# Fitting a Helical Minibinder to an Arginine-Rich Surface

A surface rich in arginine poses a mixed chemical problem. Each arginine ends in a positive group that favors carboxylates and other hydrogen-bond acceptors, but it carries that group on a flexible hydrocarbon stem that prefers nonpolar neighbors. A binder has to accommodate both.

Here such a surface belonged to a DUF982 domain-containing protein from an unclassified Rhizobium, and its partner was a 67-residue minibinder. All structures and outcomes came from computational prediction, and none was measured.

Target sequence: MTIEPSRPLVPQWAAPISVRIGNGHSELIHGPDEALYYFRHRWPLTDSLALDTARRRCLEARGFDIPCETAKDAVIAAAIEAKILA

Starting binder sequence: MSEKERLEAIAEGLDIAMDKLLEGIDYVKQPAFAGDPDAQRAKKAFIDTYVKFQAAYQRTMKKIHDM

Computed backbone of the complex, before any changes:
């Protein structure tokens, strides 16, 4: 399911995260909501503490409980562990 | 019911539960609950549960894929 981008109340990162999953082209993740979609449907690594931390930070940033750039750092760490940071 | 159909039903249940947890998280963030310690505890519990369910969803989908 694609997240409809027209609602303005979700935080987005100033610079998106570039990932490559499998042997395709790189894809951009623009914020915590998109990251949660990738974790649910696209992420290649399971049972990861870095991934669980990224899930939590994205949920917290979605609600503006933390700066969205803090969530971005957690997503980058999870992507490095999964070897998909492009 | 085949094993694959069973796992798909479990994944669908986890999808439904995760979506409801997001609704609960959004609900307790409303301004009426600002600073309410019960709402903060509920939000933390919803987030903790969502993290566990998404991990379970991934594991379930991996089992389906590996069949």
């Amino acid at each position: 399911m694609t997240i409809e981008p027209s609602r303005p109340l979700v935080p987005q990162w100033a610079a998106p995260i570039s990932v490559r999953i499998g042997n395709g082209h790189s894809e951009l993740i623009h914020g915590p909501d998109e990251a949660l979609y990738y974790f649910r449907h696209r992420w290649p690594l399971t049972d990861s503490l870095a991934l669980d931390t990224a899930r939590r930070r994205c949920l917290e940033a979605r609600g503006f409980d933390i700066p969205c750039e803090t969530a971005k750092d957690a997503v980058i760490a999870a992507a490095i562990e999964a070897k998909i940071l492009a | 019911m085949s094993e694959k159909e069973r796992l798909e039903a479990i994944a669908e249940g986890l999808d439904i539960a995760m979506d409801k947890l997001l609704e609960g998280i959004d609900y307790v963030k409303q301004p009426a609950f600002a600073g309410d310690p019960d709402a903060q505890r509920a939000k933390k519990a919803f987030i903790d549960t969502y993290v566990k369910f998404q991990a379970a969803y991934q594991r379930t989908m991996k089992k389906i894929h590996d069949m």

In the starting model, the binder's first helix presented D15 and D19 to target R40, and D26 to target R62. Its second helix lay across target R55, R56 and L59 and reached the loop bearing target T46 and D47. In each round, a script made one edit to the parent, meaning the best design so far.

## Around target R40 and R62

The first round made the edit D15E in helix 1, where the aspartate formed a salt bridge and a backbone hydrogen bond with target R40. Introducing it gave tighter predicted binding, and the variant became the parent. The glutamate kept the salt bridge but lost the backbone bond, while binder Y50 gained a hydrogen bond to R40. The longer acid may have let the arginine settle where both helices could engage it.

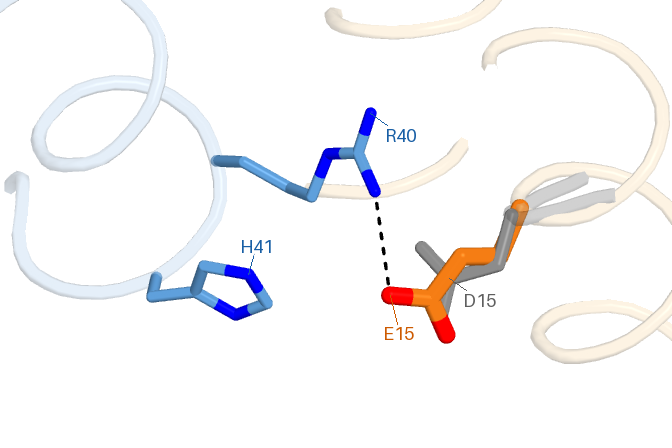
D15E beside target R40 and H41, with the old side chain in gray, the new one in orange and target residues in blue. These views use one predicted model apiece and draw its polar contacts as dashes; the description keeps to bonds found in a majority of the models.

In helix 2, Q54M replaced a glutamine that hydrogen-bonded to target R55 and the backbone of target L36, while resting against F39, R40 and R55. The edit made for a much worse binder in the prediction. Methionine still touched R40 and R55, but the hydrogen bonds and the F39 contact disappeared. In this pose, a side chain filling that space probably needed to satisfy the polar groups around it.

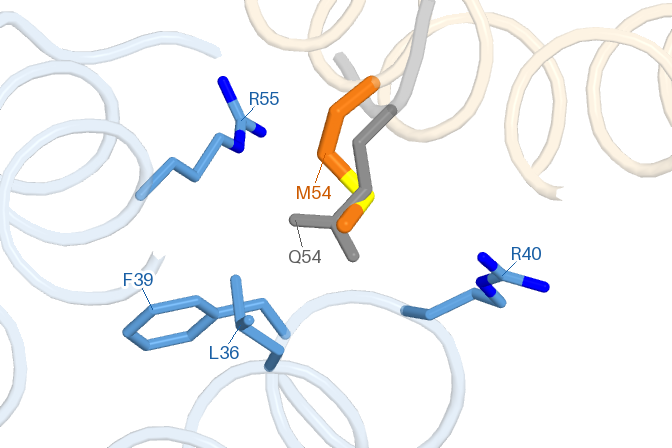
Q54M with target L36, F39, R40 and R55.

L22Q changed a helix 1 leucine that leaned against target R62. This variant was predicted to bind far less tightly than the parent. Glutamine touched the same arginine, so the contacts alone did not explain the loss. A polar amide may have been a poor cover for the arginine's hydrocarbon stem.

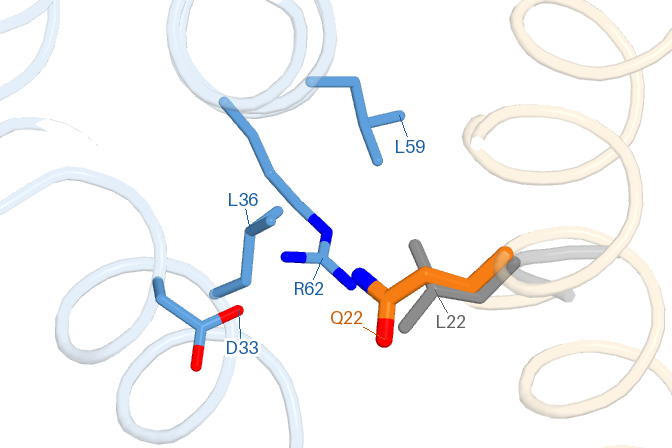
L22Q with target D33, L36, L59 and R62.

Y57F removed the hydroxyl from a helix 2 tyrosine lying against target R40. With this edit, the binder ranked alongside the parent in predicted binding, and the tyrosine stayed. Phenylalanine preserved the R40 contact, suggesting that the ring mattered more than the hydroxyl. Elsewhere, binder K44 no longer sat near the like charge of target R56, with no evident benefit.

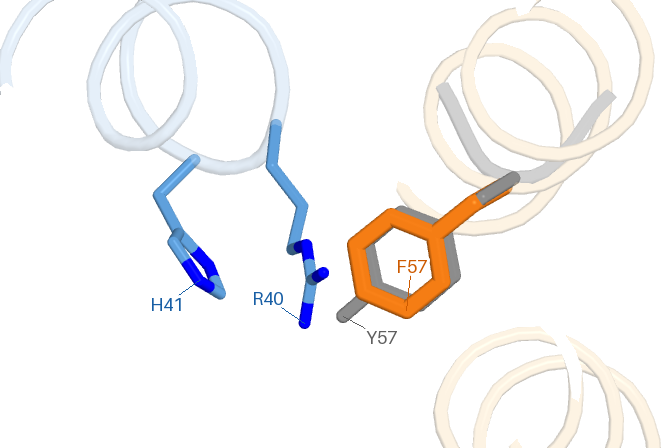
Y57F beside target R40 and H41.

## The binder's loop and second helix

A34K placed a lysine in the binder's loop, where alanine had no lasting contact with the target. The variant's computed binding paralleled the parent's, and the edit was not kept. Lysine found no steady partner either, consistent with a position outside the interface.

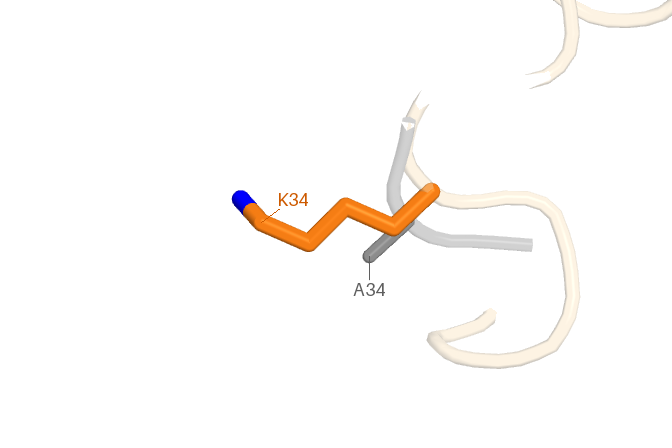
A34K, with no target residue near enough to be drawn.

Y57K exchanged the aromatic ring beside target R40 for a flexible, positive side chain. Its introduction led to much looser predicted binding. The lysine hydrogen-bonded to the R40 backbone, but the ring's packing was gone, as was the bond from binder Y50 to R40. Binder Q54 and Q58 also changed backbone partners on the target. Given that phenylalanine was tolerated, the likely costs were the missing ring and a positive charge beside the arginine.

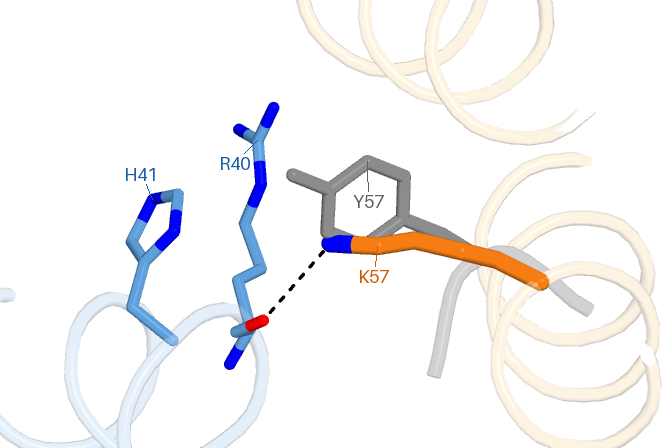
Y57K beside target R40 and H41.

I47L altered a helix 2 isoleucine nestled against target R56 and L59. The edit made for a far poorer predicted binder. Leucine reached the same residues, leaving no obvious explanation in the contacts. Because these side chains differ only in where they branch, the fit may have depended on precise shape.

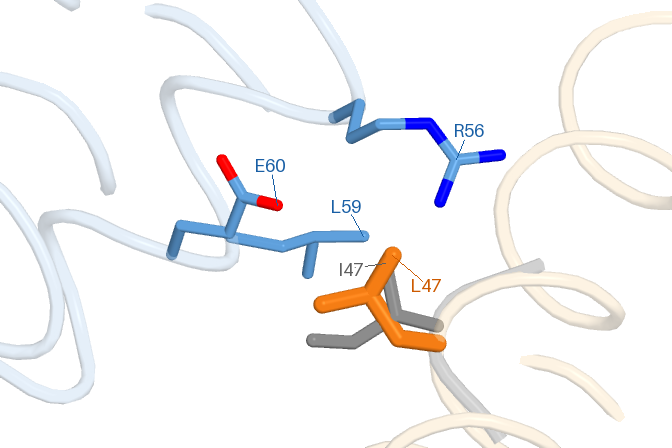
I47L with target R56, L59 and E60.

## The first helix against target R40

M18W put a tryptophan in place of the helix 1 methionine that rested on target R40. The variant was modelled as binding much less tightly than the parent. Tryptophan still met R40, but binder E15 and D19 both lost their salt bridges to it. The bulky indole probably kept the arginine from its acidic partners.

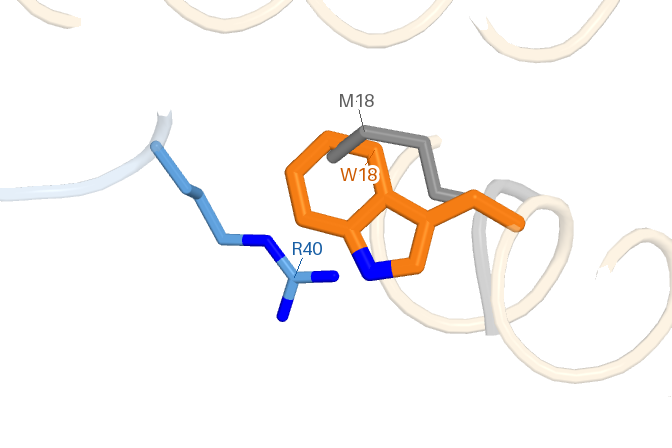
M18W beside target R40.

M18L replaced the same methionine with a branched aliphatic side chain. With it, the binder's expected affinity stood level with the parent's, and methionine was retained. Leucine maintained the contact with target R40 and left the salt bridges intact. A nonpolar side chain of moderate size appeared sufficient.

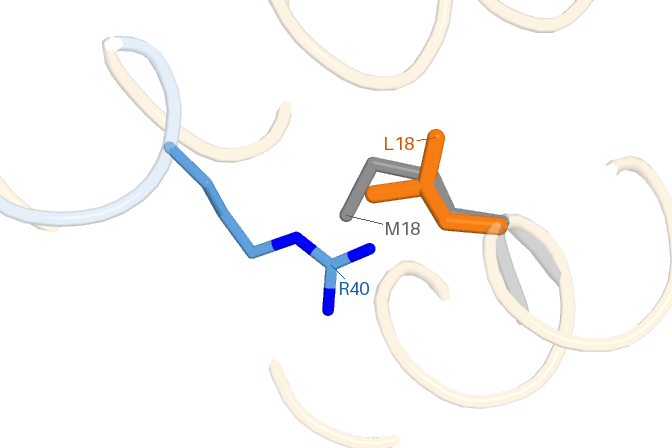
M18L beside target R40.

## The second helix along target R55 and R56

V51Y enlarged a helix 2 valine that sat against target D52, R55 and R56. The variant's predicted binding fell far short of the parent's. Tyrosine only grazed D52 and R56, and the binder shifted on the target. Binder E15 gained contacts with target R40 and H41, and binder K29 with target F64, but binder Q54 lost its hold on target L36 and F39. The ring was probably too large for the valine's space.

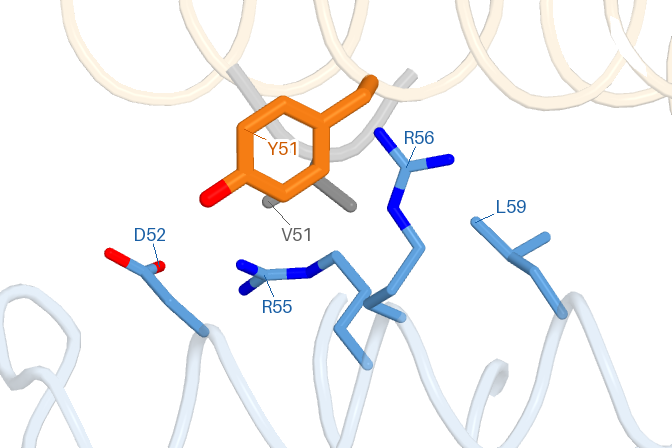
V51Y with target D52, R55, R56 and L59.

One helical turn along, A55K replaced an alanine that only brushed target D52 and R55. Introducing the lysine loosened predicted binding greatly. It formed salt bridges with target D47 and D52 and lay against D52 and R55, yet binder Y50 lost its hydrogen bond to target R40 and binder V51 lost contact with D52. Binder Q58 also switched a backbone bond from target W43 to F39. The new ion pairs apparently did not repay the disturbance around them.

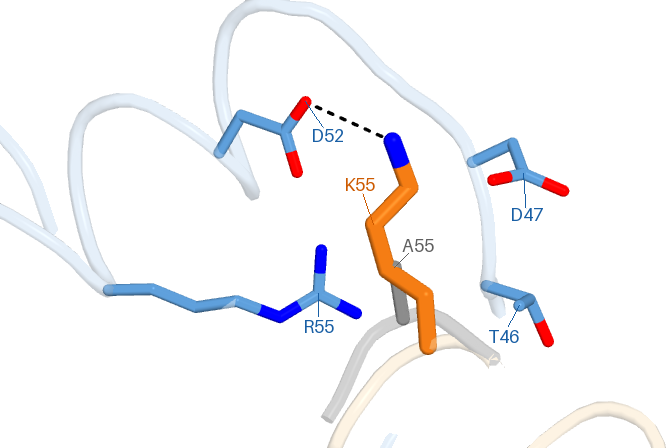
A55K with target T46, D47, D52 and R55.

D48E lengthened the helix 2 acid that formed a salt bridge with target R56. This made for an essentially unchanged binder in the prediction, and the parent stood. Glutamate kept the bridge and added some packing against R56, suggesting that either length could deliver the charge.

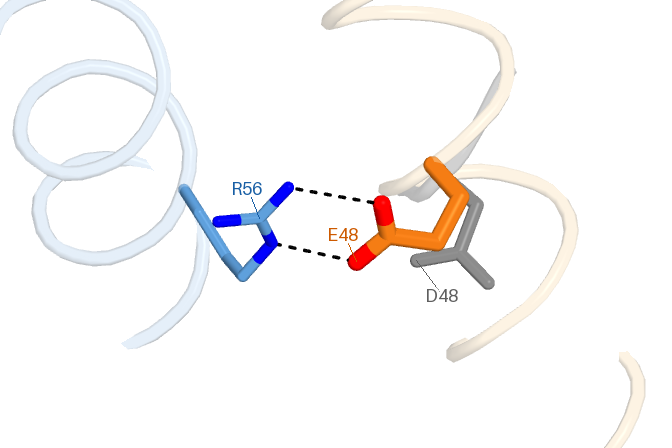
D48E beside target R56.

K52E reversed the charge of a helix 2 lysine that had no persistent target contact. This variant was predicted to bind more tightly than the parent and replaced it, carrying D15E along. The glutamate had no steady partner either, but the pose shifted. Binder E15 now lay against target R40 and hydrogen-bonded to target H41, and binder K29 met target F64. Binder K44 left the vicinity of target R56, while binder V51 lost target D52 and R55.

Much of this rearrangement had also accompanied V51Y, so it could not explain the gain alone. A more negative binder may simply have suited the positive site at longer range.

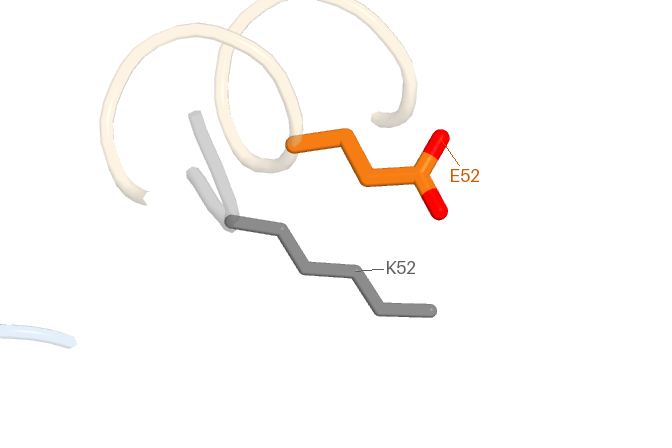
K52E, with no target residue near enough to be drawn.

Q54G removed the side chain of a glutamine that, in the new parent, merely rested against target R55. With this edit, the binder ranked beside the parent in predicted affinity, and the glutamine stayed. Glycine made a backbone hydrogen bond to R55 as the pose moved again. Among the exchanges, binder K29 gained a salt bridge to target D65 and binder E15 lost its bond to target H41. The contrast with Q54M may reflect the different parent, whose glutamine had already given up its hydrogen bonds, or the fact that glycine pressed no nonpolar bulk against polar groups.

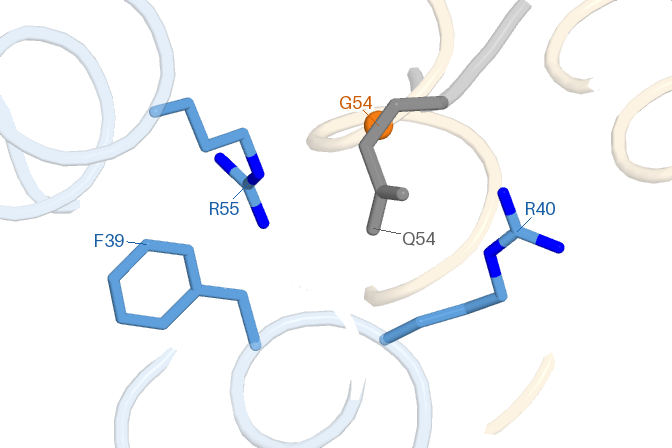
Q54G with target F39, R40 and R55.

V51T introduced a hydroxyl at the valine, which now touched only target R56. The variant's computed binding matched the parent's, and it was not carried forward. Threonine made only glancing contact with target R56 and L59. Taken with V51Y, this suggested that compact size mattered more here than a wholly nonpolar surface.

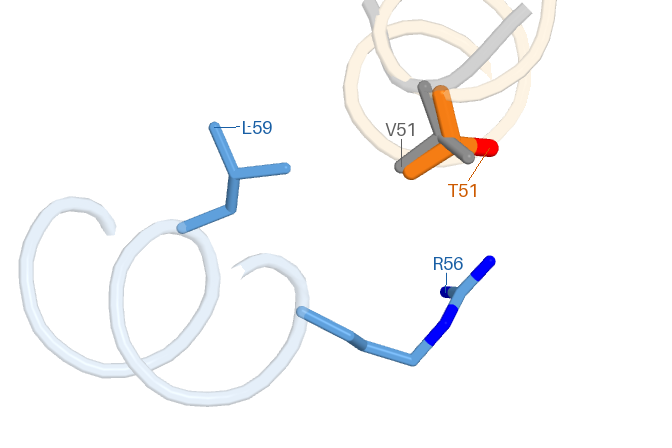
V51T beside target R56 and L59.

## The nonpolar face of the first helix

M18Y brought a tyrosine to the methionine's position against target R40. Once it was introduced, predicted binding became much looser. The ring touched R40, but the pose shifted, binder D19 lost its salt bridge to that arginine, and binder E15 lost its bond to target H41. As with tryptophan, aromatic bulk seemed to disrupt the neighboring polar contacts.

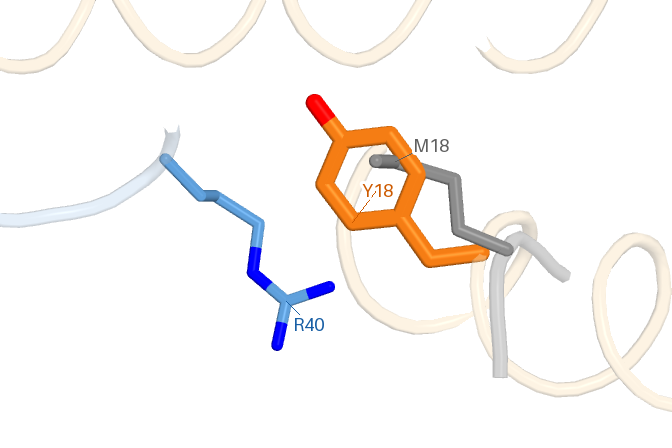
M18Y beside target R40.

L22F substituted a ring for the leucine lying against target R62. The edit made for a worse predicted binder. Phenylalanine reached target L59 as well as R62, and binder V51 and Q54 recovered some earlier contacts, but binder E15 lost its packing with target R40 and its bond to target H41. Together with L22Q, this suggested that the position needed both leucine's nonpolar character and its modest size.

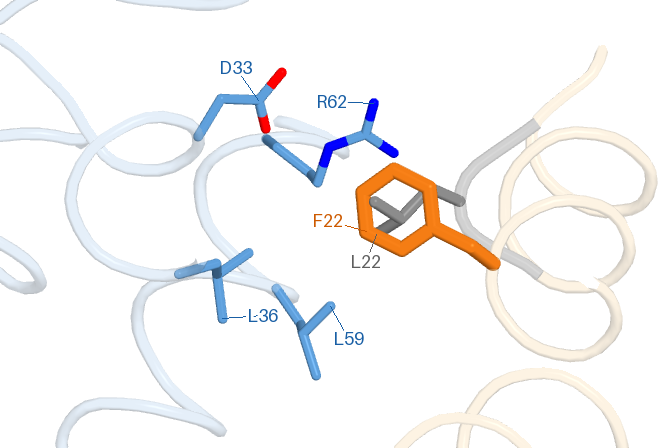
L22F with target D33, L36, L59 and R62.

## The interface as a whole

The best design carried D15E and K52E. It was predicted to bind better than the starting design, and its interface was modelled with confidence.

Final binder sequence: MSEKERLEAIAEGLEIAMDKLLEGIDYVKQPAFAGDPDAQRAKKAFIDTYVEFQAAYQRTMKKIHDM

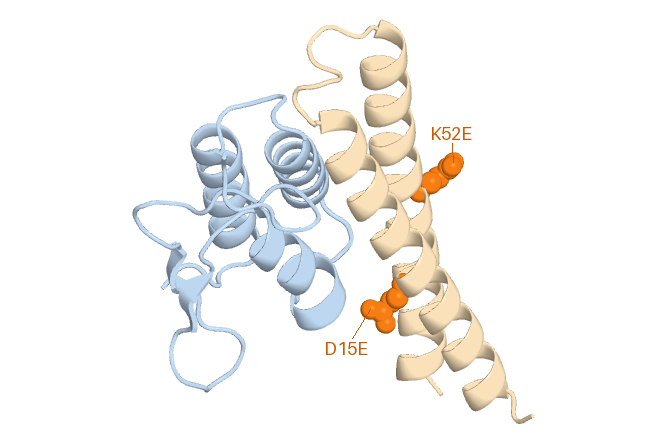
The final complex, with the target in pale blue, the binder in pale orange and the side chains that differ from the start as orange spheres.

The predictions favored a binder that met the target's arginines with acids. Binder E15 and D19 paired with target R40, binder D26 with target R62, and binder D48 with target R56. Glutamate was preferred at position 15 and either acid served at 48, while 19 and 26 went untested. Glutamate was also favored over lysine at binder position 52, even without direct contact.

Beside those charges, the predictions favored closely fitted packing from the binder: methionine or leucine at 18, leucine at 22, isoleucine at 47, a compact valine or threonine at 51, and an aromatic ring at 57. Position 54 accepted glutamine or, in the later pose, glycine. The changes to avoid were aromatic bulk at 18, 22 or 51, glutamine at 22, leucine at 47, lysine at 55 or 57, and methionine in place of a hydrogen-bonded glutamine at 54. Several of these added contacts while disturbing those around target R40, and the predictions favored leaving that network intact.